Interviewer: A phenylalanine on one of this beta-lactamase's helices is surrounded by nanobody side chains. Here is the target: MKKLNYLFIILSSASLLLYGGEMTQRSFEATLKKCEAEDNGAACAKLYYYFISSKRAYLADLQLDKQKALYYAKKACVLNDRDGCVTAGMTLYYGDQHAGIARDKESGRGLLKKACELGQDDVCTFFLNPNF

And the starting nanobody, numbered sequentially rather than by an antibody scheme: QVQLVESGGGLVQAGGSLRLSCAASGYTSSILFMGWFRQAPGKEREGVAAMDLKGDSTLYADSVKGRFTISRDKGKNTVYLQMDSLKPEDTATYYCAALLPLSPGFYSAQWGQGTQVTVSS

A model of the two together, with the target as the first chain:
Amino acid sequence: MKKLNYLFIILSSASLLLYGGEMTQRSFEATLKKCEAEDNGAACAKLYYYFISSKRAYLADLQLDKQKALYYAKKACVLNDRDGCVTAGMTLYYGDQHAGIARDKESGRGLLKKACELGQDDVCTFFLNPNF
Amino acid sequence: QVQLVESGGGLVQAGGSLRLSCAASGYTSSILFMGWFRQAPGKEREGVAAMDLKGDSTLYADSVKGRFTISRDKGKNTVYLQMDSLKPEDTATYYCAALLPLSPGFYSAQWGQGTQVTVSS
């Protein structure tokens, strides 16, 4: 009578915990596959957020890694993702001393220039205005 | 989330001066850039002067260097454009703009409504 319902509740709770962690890990792994195996620029841009997001706590063995975040933003830009170009360009333009990312203003502007070529962007209005 | 209000435009004779003000209100602490842009009829909007607040620097169009000065009132989130030695070719609608993050990795420009500057011969 109640033993079957109790067994269902226990199994459901354990499955939800494993499924929840597995869904988060599956989402990361699927995004990684899309970026690396399928050359999906938007997926590469999304990986940036996995490496800087507070949601890292849901992913086994995934730590804050601003250098790896930058790597995937740059790869997104190579794959013509506009947001990847903005993100990588801004990161290089200012640098990040705490992350060991040296300021590289020229490389940053180069990626921001590509973002502008991919479409109008409010960042490009300021950083790449011909008069600035 | 940020509103920009320009003031100080008007009609002035060539060689004269005007001072534009841009008051920012709302969530102003995250503003990355503030600057001035202008657009004359039939022309593209162009940058005039800007402050890179994160990089602690100022930027000027070549056509206004030495004549225009951008400055900031720290306590009031107000940016100024001092325009000296004005020429007829400076006639335009002047817009204040601010660049700020909406979320990690996403930036948006906020624009004022513009103020007319007319420089007569």

What lies around that ring?

Designer: It is the target's Phe126, in a hydrophobic patch with Phe127 and Phe132. The binder's Phe33, Phe37, Ala97 and Leu99 meet it, while CDR2 reaches target Tyr94. Every structure and change in binding here is a prediction, not a measurement.

Interviewer: What does K54I+F106Y do to this baseline?

Designer: It brings a predicted loss. In CDR2, Ile54 rests on target Tyr94 as lysine did, and in CDR3, Tyr106 makes a new contact with target Asp83. However, binder Asp52 loses its hydrogen bond to Tyr94, which may outweigh that addition.

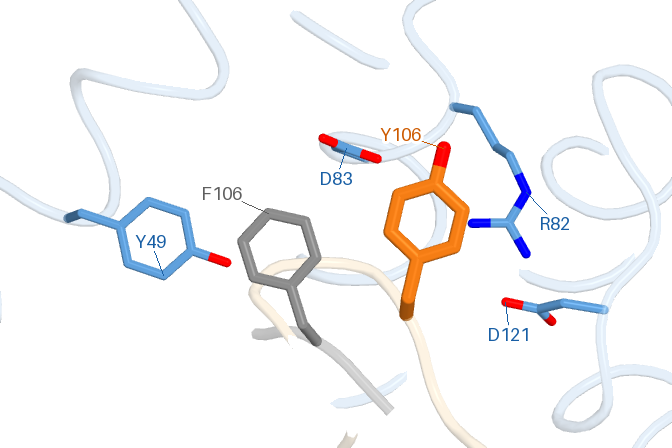
F106Y near target Tyr49, Arg82, Asp83 and Asp121, with the old side chain gray, the new one orange and target residues blue. The close-ups each come from a single predicted structure, whose polar contacts are dashed; only those that persist from model to model count as bonds in the text.

Interviewer: And L32V+A109V?

Designer: Predicted binding is weaker. Val109 in CDR3 keeps its hold on target Asp122 and adds Thr125 and Phe126. In CDR1, though, the shorter Val32 trades leucine's packing against target Tyr94 and Phe127 for a backbone hydrogen bond to Tyr94, perhaps a poor exchange.

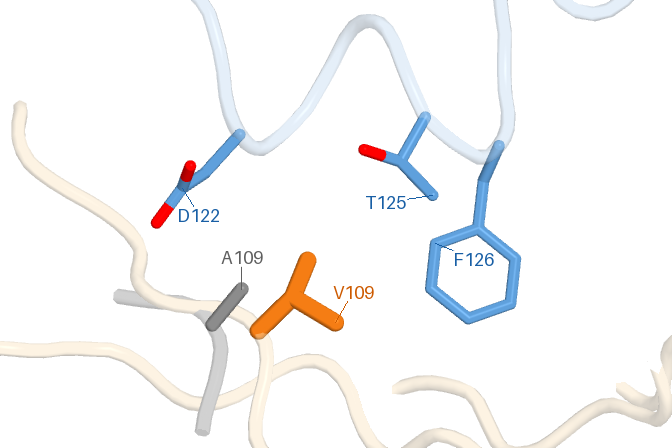
A109V beside target Asp122, Thr125 and Phe126.

Interviewer: How about D52M+F106K?

Designer: The predicted effect is negative. Lys106 forms a salt bridge with target Asp83, but Met52 only leans on target Tyr94, without aspartate's hydrogen bond. Binder Lys54 also leaves that ring as Phe33 arrives, suggesting a rearranged interface.

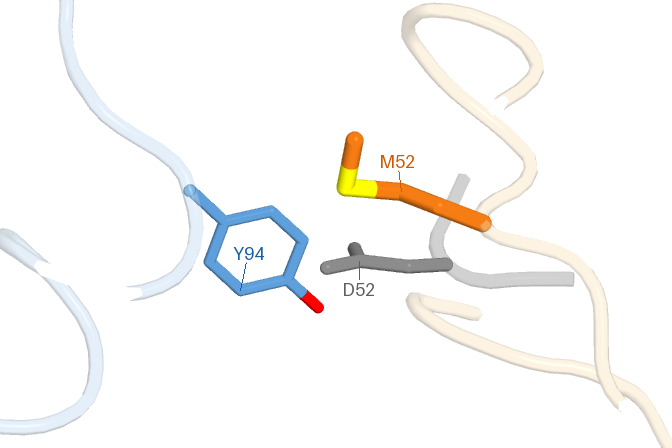
D52M at target Tyr94, with the old binder laid onto the new pose.

Interviewer: What about F33W+G35D in CDR1?

Designer: A large predicted loss, with no reliable placement of the binder. Phe33 lay against target Phe126 and Phe127, and Gly35 just grazed Phe126. A bigger ring could crowd that patch, and a carboxylate would be costly to bury there.

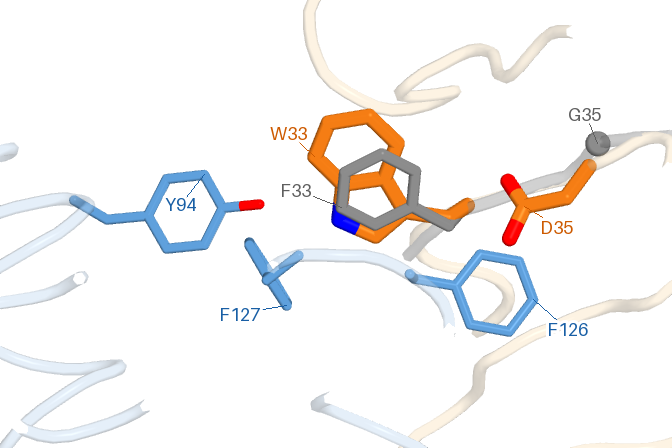
F33W+G35D laid onto the earlier pose, near target Tyr94, Phe126 and Phe127.

Interviewer: And S29F+S108K?

Designer: That is predicted to stabilize the complex, and the variant becomes the baseline. Ser108 in CDR3 hardly reached target Asp122, whereas the long, positive lysine forms a salt bridge with it. Binder Phe106 also picks up target Arg82. Position 29 in CDR1 has no lasting contact either way, so the bridge is the likelier explanation, though it isn't tested alone.

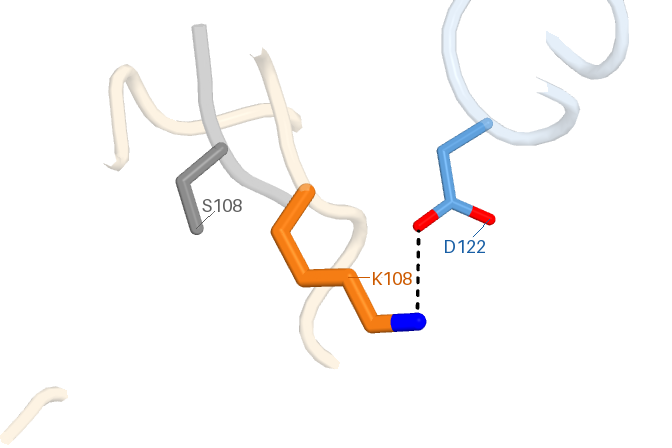
S108K beside target Asp122.

Interviewer: What happens with A50L+P104F?

Designer: It is computed to be strongly unfavorable. Leu50 in CDR2 adds target Phe126 to Phe132, and Phe104 in CDR3 spreads beyond target Tyr49 to Ala45, Tyr48, Asp83 and Thr87. Yet binder Leu32 leaves target Met90 and Phe127, and Asp52 loses its hydrogen bond. The extra bulk may displace existing contacts.

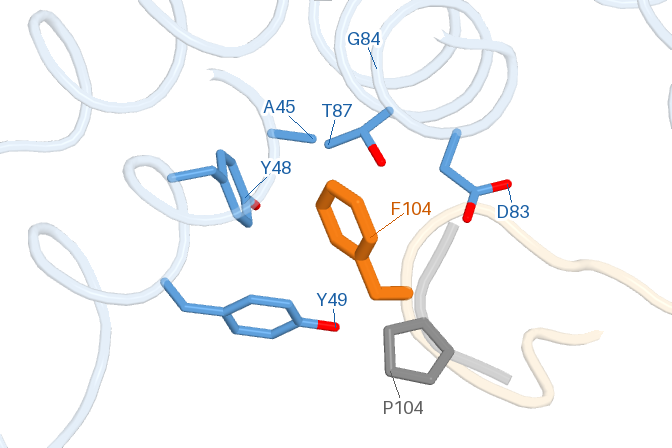
P104F among target Ala45, Tyr48, Tyr49, Asp83, Gly84 and Thr87.

Interviewer: And K54L+G55L in CDR2?

Designer: Predicted binding is much weaker, and the arrangement of the complex is uncertain. Lys54 lay on target Tyr94, with Gly55 skimming it. Glycine permits backbone angles that leucine disfavors, so the loop may lose its shape.

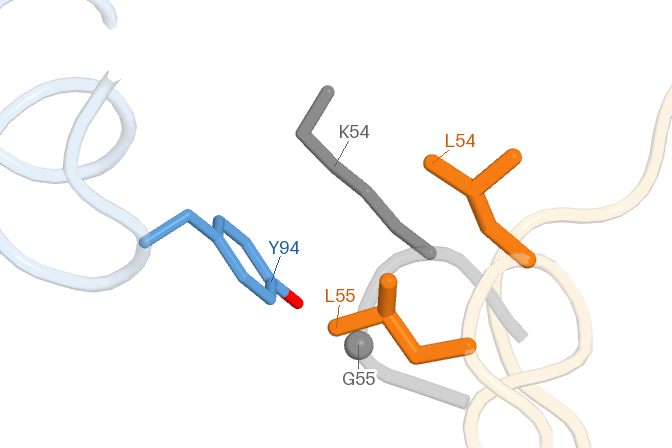
K54L+G55L laid onto the earlier pose at target Tyr94.

Interviewer: How does L59V+Y107W fare?

Designer: It is predicted to destabilize the complex considerably. Val59 in CDR2 still meets target Phe132. Trp107 in CDR3 keeps target Val86 and Met90, but loses tyrosine's contact with Val123 and its backbone hydrogen bond to Gln120. Binder Leu32 loses packing and Asp52 its hydrogen bond, so the wider ring may fit poorly.

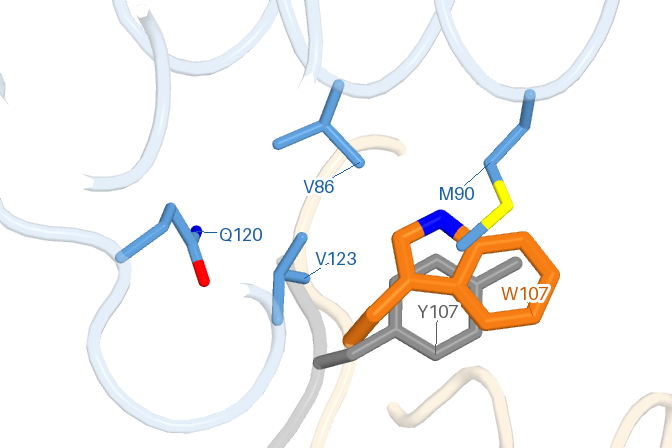
Y107W near target Val86, Met90, Gln120 and Val123.

Interviewer: What of L32S+P104G?

Designer: The predicted effect is strongly negative, with no trustworthy model of the complex. Leu32 covered target Met90, Tyr94 and Phe127, and Pro104 sat against target Tyr49. Serine offers little hydrophobic surface and glycine loosens a loop, so either could be responsible.

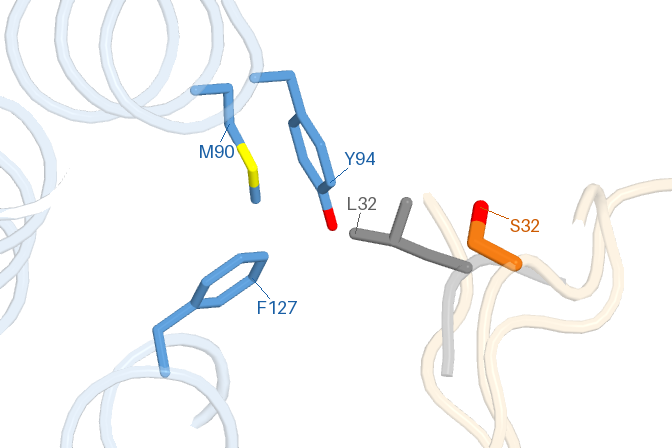
L32S laid onto the earlier pose, near target Met90, Tyr94 and Phe127.

Interviewer: And L99T+G105S, both in CDR3?

Designer: A large predicted loss, and the binder finds no convincing position. Leu99 nestled against target Asp122, Val123 and Phe126, while Gly105's backbone hydrogen-bonded to target Tyr49. Shorter, polar threonine may replace leucine poorly, though serine's share is unknown.

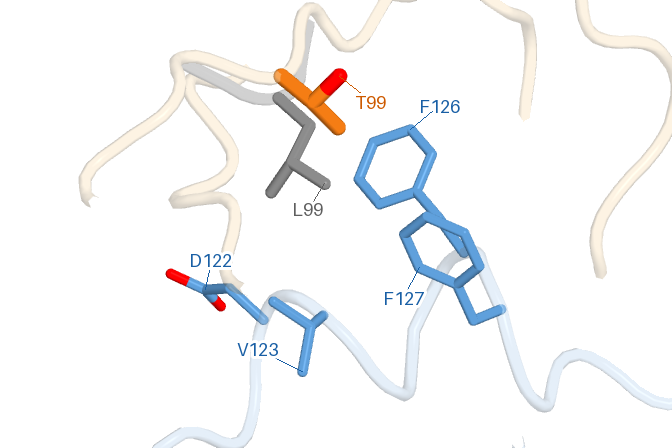
L99T laid onto the earlier pose, near target Asp122, Val123, Phe126 and Phe127.

Interviewer: What does L99M+F106V do?

Designer: It is computed to be highly unfavorable. Met99 leaves target Asp122 but adds Met90 and Phe127, both of which binder Leu32 loses. Val106 drops phenylalanine's contacts with target Arg82 and Gln120, and binder Pro104 shifts from target Tyr49 to Ile52. Methionine may simply displace a neighbor, while valine seems too short.

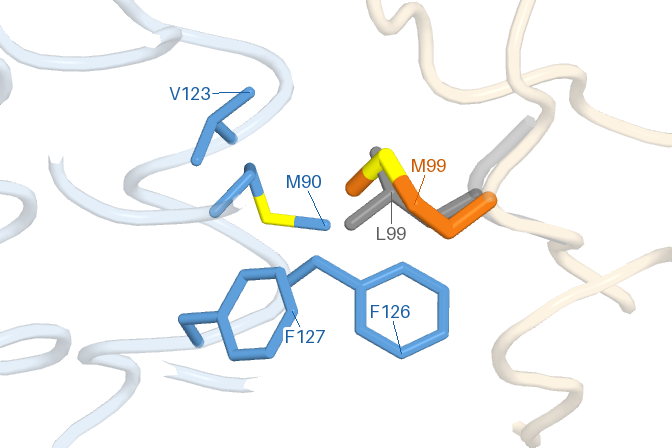
L99M near target Met90, Val123, Phe126 and Phe127, with the old binder laid onto the new pose.

Interviewer: And L99F+P104D?

Designer: Predicted binding falls sharply, and any new contacts are too uncertain to read. Phenylalanine may overfill leucine's space beside target Val123 and Phe126, while aspartate puts a charge where proline met target Tyr49.

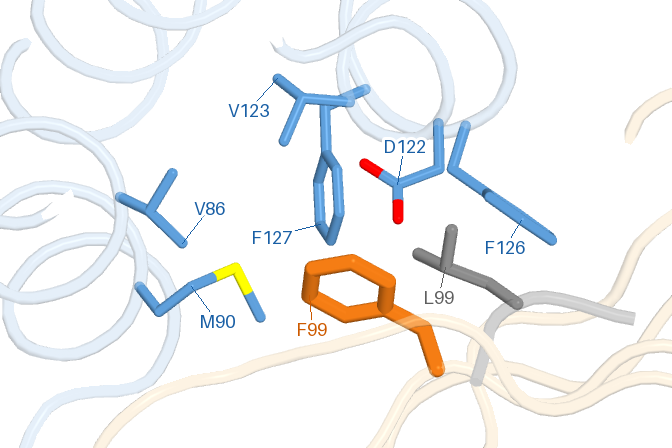
L99F among target Val86, Met90, Asp122, Val123, Phe126 and Phe127.

Interviewer: How about G105Y+A109F?

Designer: That is predicted to destabilize the complex greatly, leaving no dependable pose. Gly105 and Ala109 came close enough for backbone hydrogen bonds to target Tyr49 and Asp122, respectively. There is probably too little room for one or both rings.

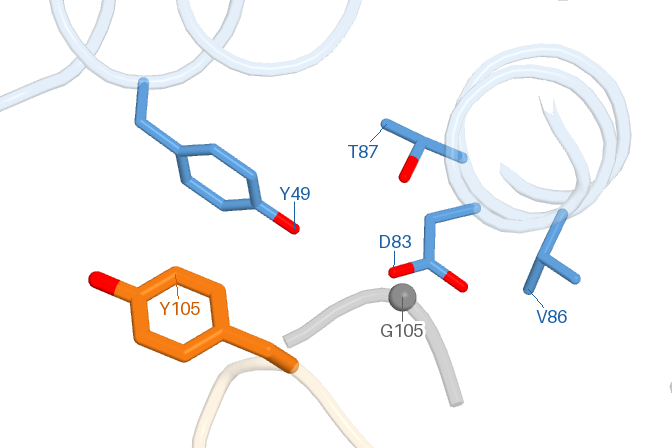
G105Y laid onto the earlier pose, near target Tyr49, Asp83, Val86 and Thr87.

Interviewer: What about L32I+S57E?

Designer: A predicted gain, so both mutations join the baseline. Ser57 in CDR2 had no lasting partner, but glutamate forms salt bridges with target Arg103 and Lys105. Ile32 loses target Tyr94 and only brushes Met90 and Phe127, while binder Leu99 gains Phe127. Charge pairing plausibly drives the gain, although neither mutation is seen alone.

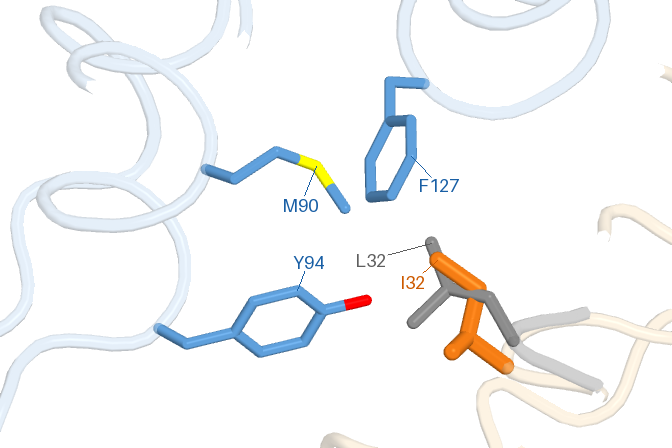
L32I near target Met90, Tyr94 and Phe127.

Interviewer: And G105A+A109V?

Designer: Predicted binding is stronger, and this becomes the baseline. Gly105 was only skimming the surface, whereas alanine's methyl settles on target Asp83. Val109 keeps the backbone hydrogen bond to target Asp122 and again adds Thr125 and Phe126. Binder Leu99 lets go of Asp122, and Phe106 of target Arg82. Small hydrophobic additions seem to fill gaps here, which hints that L32V was the liability when paired with A109V earlier.

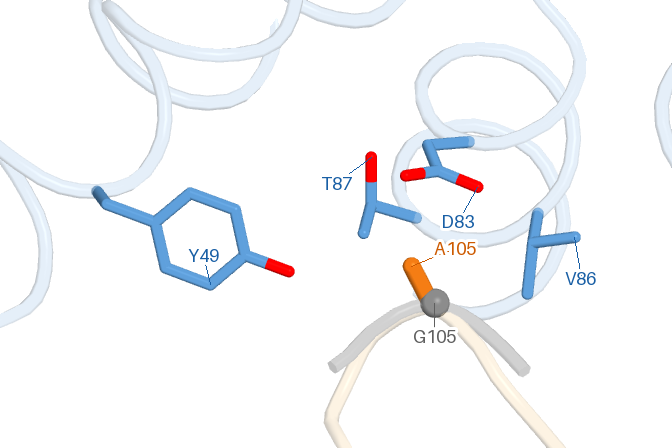
G105A near target Tyr49, Asp83, Val86 and Thr87.

Interviewer: What happens with D52N+L99I?

Designer: The predicted effect is strongly negative. Ile99 meets target Phe126 and Phe127 just as leucine did. Asn52 still touches target Tyr94 but lacks the hydrogen bond, perhaps because an amide is a weaker acceptor than a carboxylate. The contacts alone don't explain so large a drop.

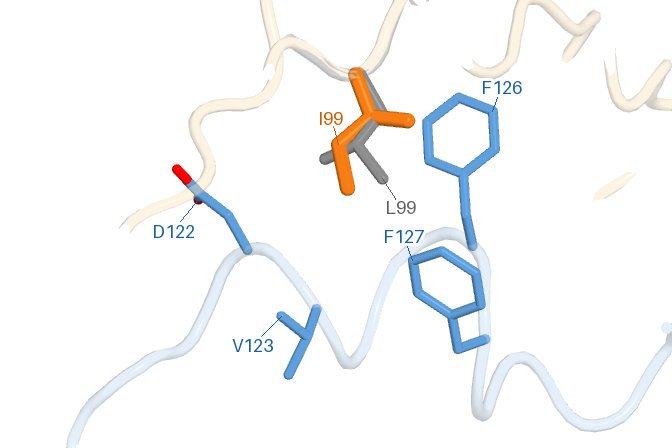
L99I near target Asp122, Val123, Phe126 and Phe127.

Interviewer: And I32W+D52R?

Designer: It is computed to be very unfavorable, so the baseline stays. Trp32 meets target Met90 and Tyr94 instead of Phe127. Arg52 lies against Tyr94 without the hydrogen bond, and binder Lys54 is dislodged. New hydrogen bonds from the framework to target Asn129 and Asn131 apparently don't compensate.

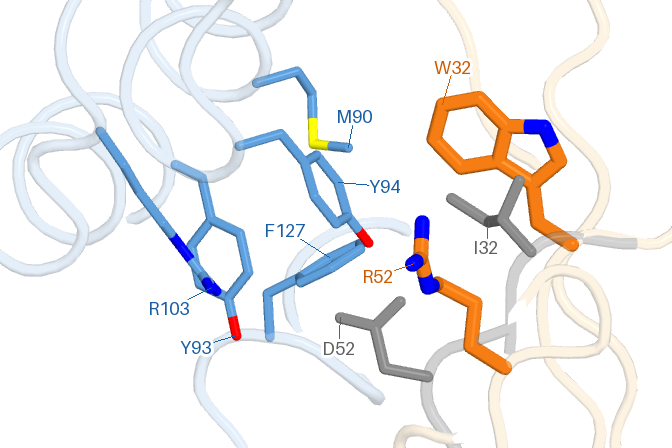
I32W+D52R near target Met90, Tyr93, Tyr94, Arg103 and Phe127.

Interviewer: Which design is best overall?

Designer: The one carrying S29F+L32I+S57E+G105A+S108K+A109V. Its predicted binding is much stronger than at the start, and its interface is modelled with confidence. Its sequence: QVQLVESGGGLVQAGGSLRLSCAASGYTFSIIFMGWFRQAPGKEREGVAAMDLKGDETLYADSVKGRFTISRDKGKNTVYLQMDSLKPEDTATYYCAALLPLSPAFYKVQWGQGTQVTVSS

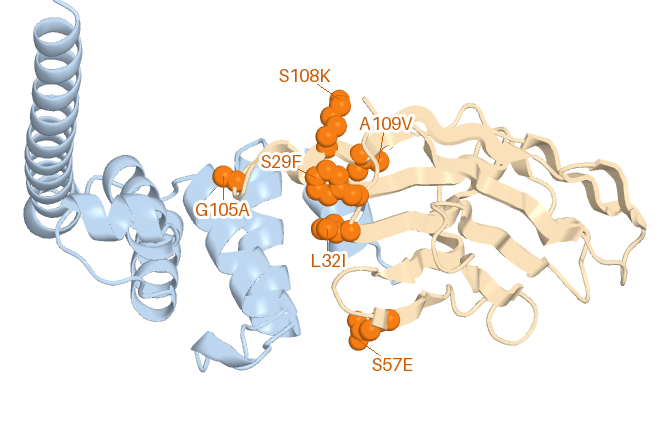
The whole final complex, with the target pale blue, the binder pale orange and side chains that differ from the start as orange spheres.

Interviewer: So what does this target want from a binder?

Designer: The predictions favor a snug hydrophobic cover over target Phe126, Phe127 and Phe132, supplied by binder Ile32, Phe33, Phe37, Ala50, Leu59 and Leu99. Binder Tyr107 covers target Val86, Met90 and Val123, and Pro104 meets target Tyr49. They also favor Asp52 in the binder: every variant seen to lose its hydrogen bond to target Tyr94 has weaker predicted binding.

The predicted gains come with small hydrophobic side chains at binder positions 105 and 109, and with complementary charges at the rim. Binder Glu57 pairs with target Arg103 and Lys105. Binder Lys108 arrives with a bridge to target Asp122, though that is not a steady contact in the final model.

Because the mutations come in pairs, individual blame is uncertain. Still, the predictions argue against replacing the binder's Asp52, Leu99 or Pro104, shrinking position 32, or forcing bigger rings into close-fitting positions such as 33, 105, 107 and 109.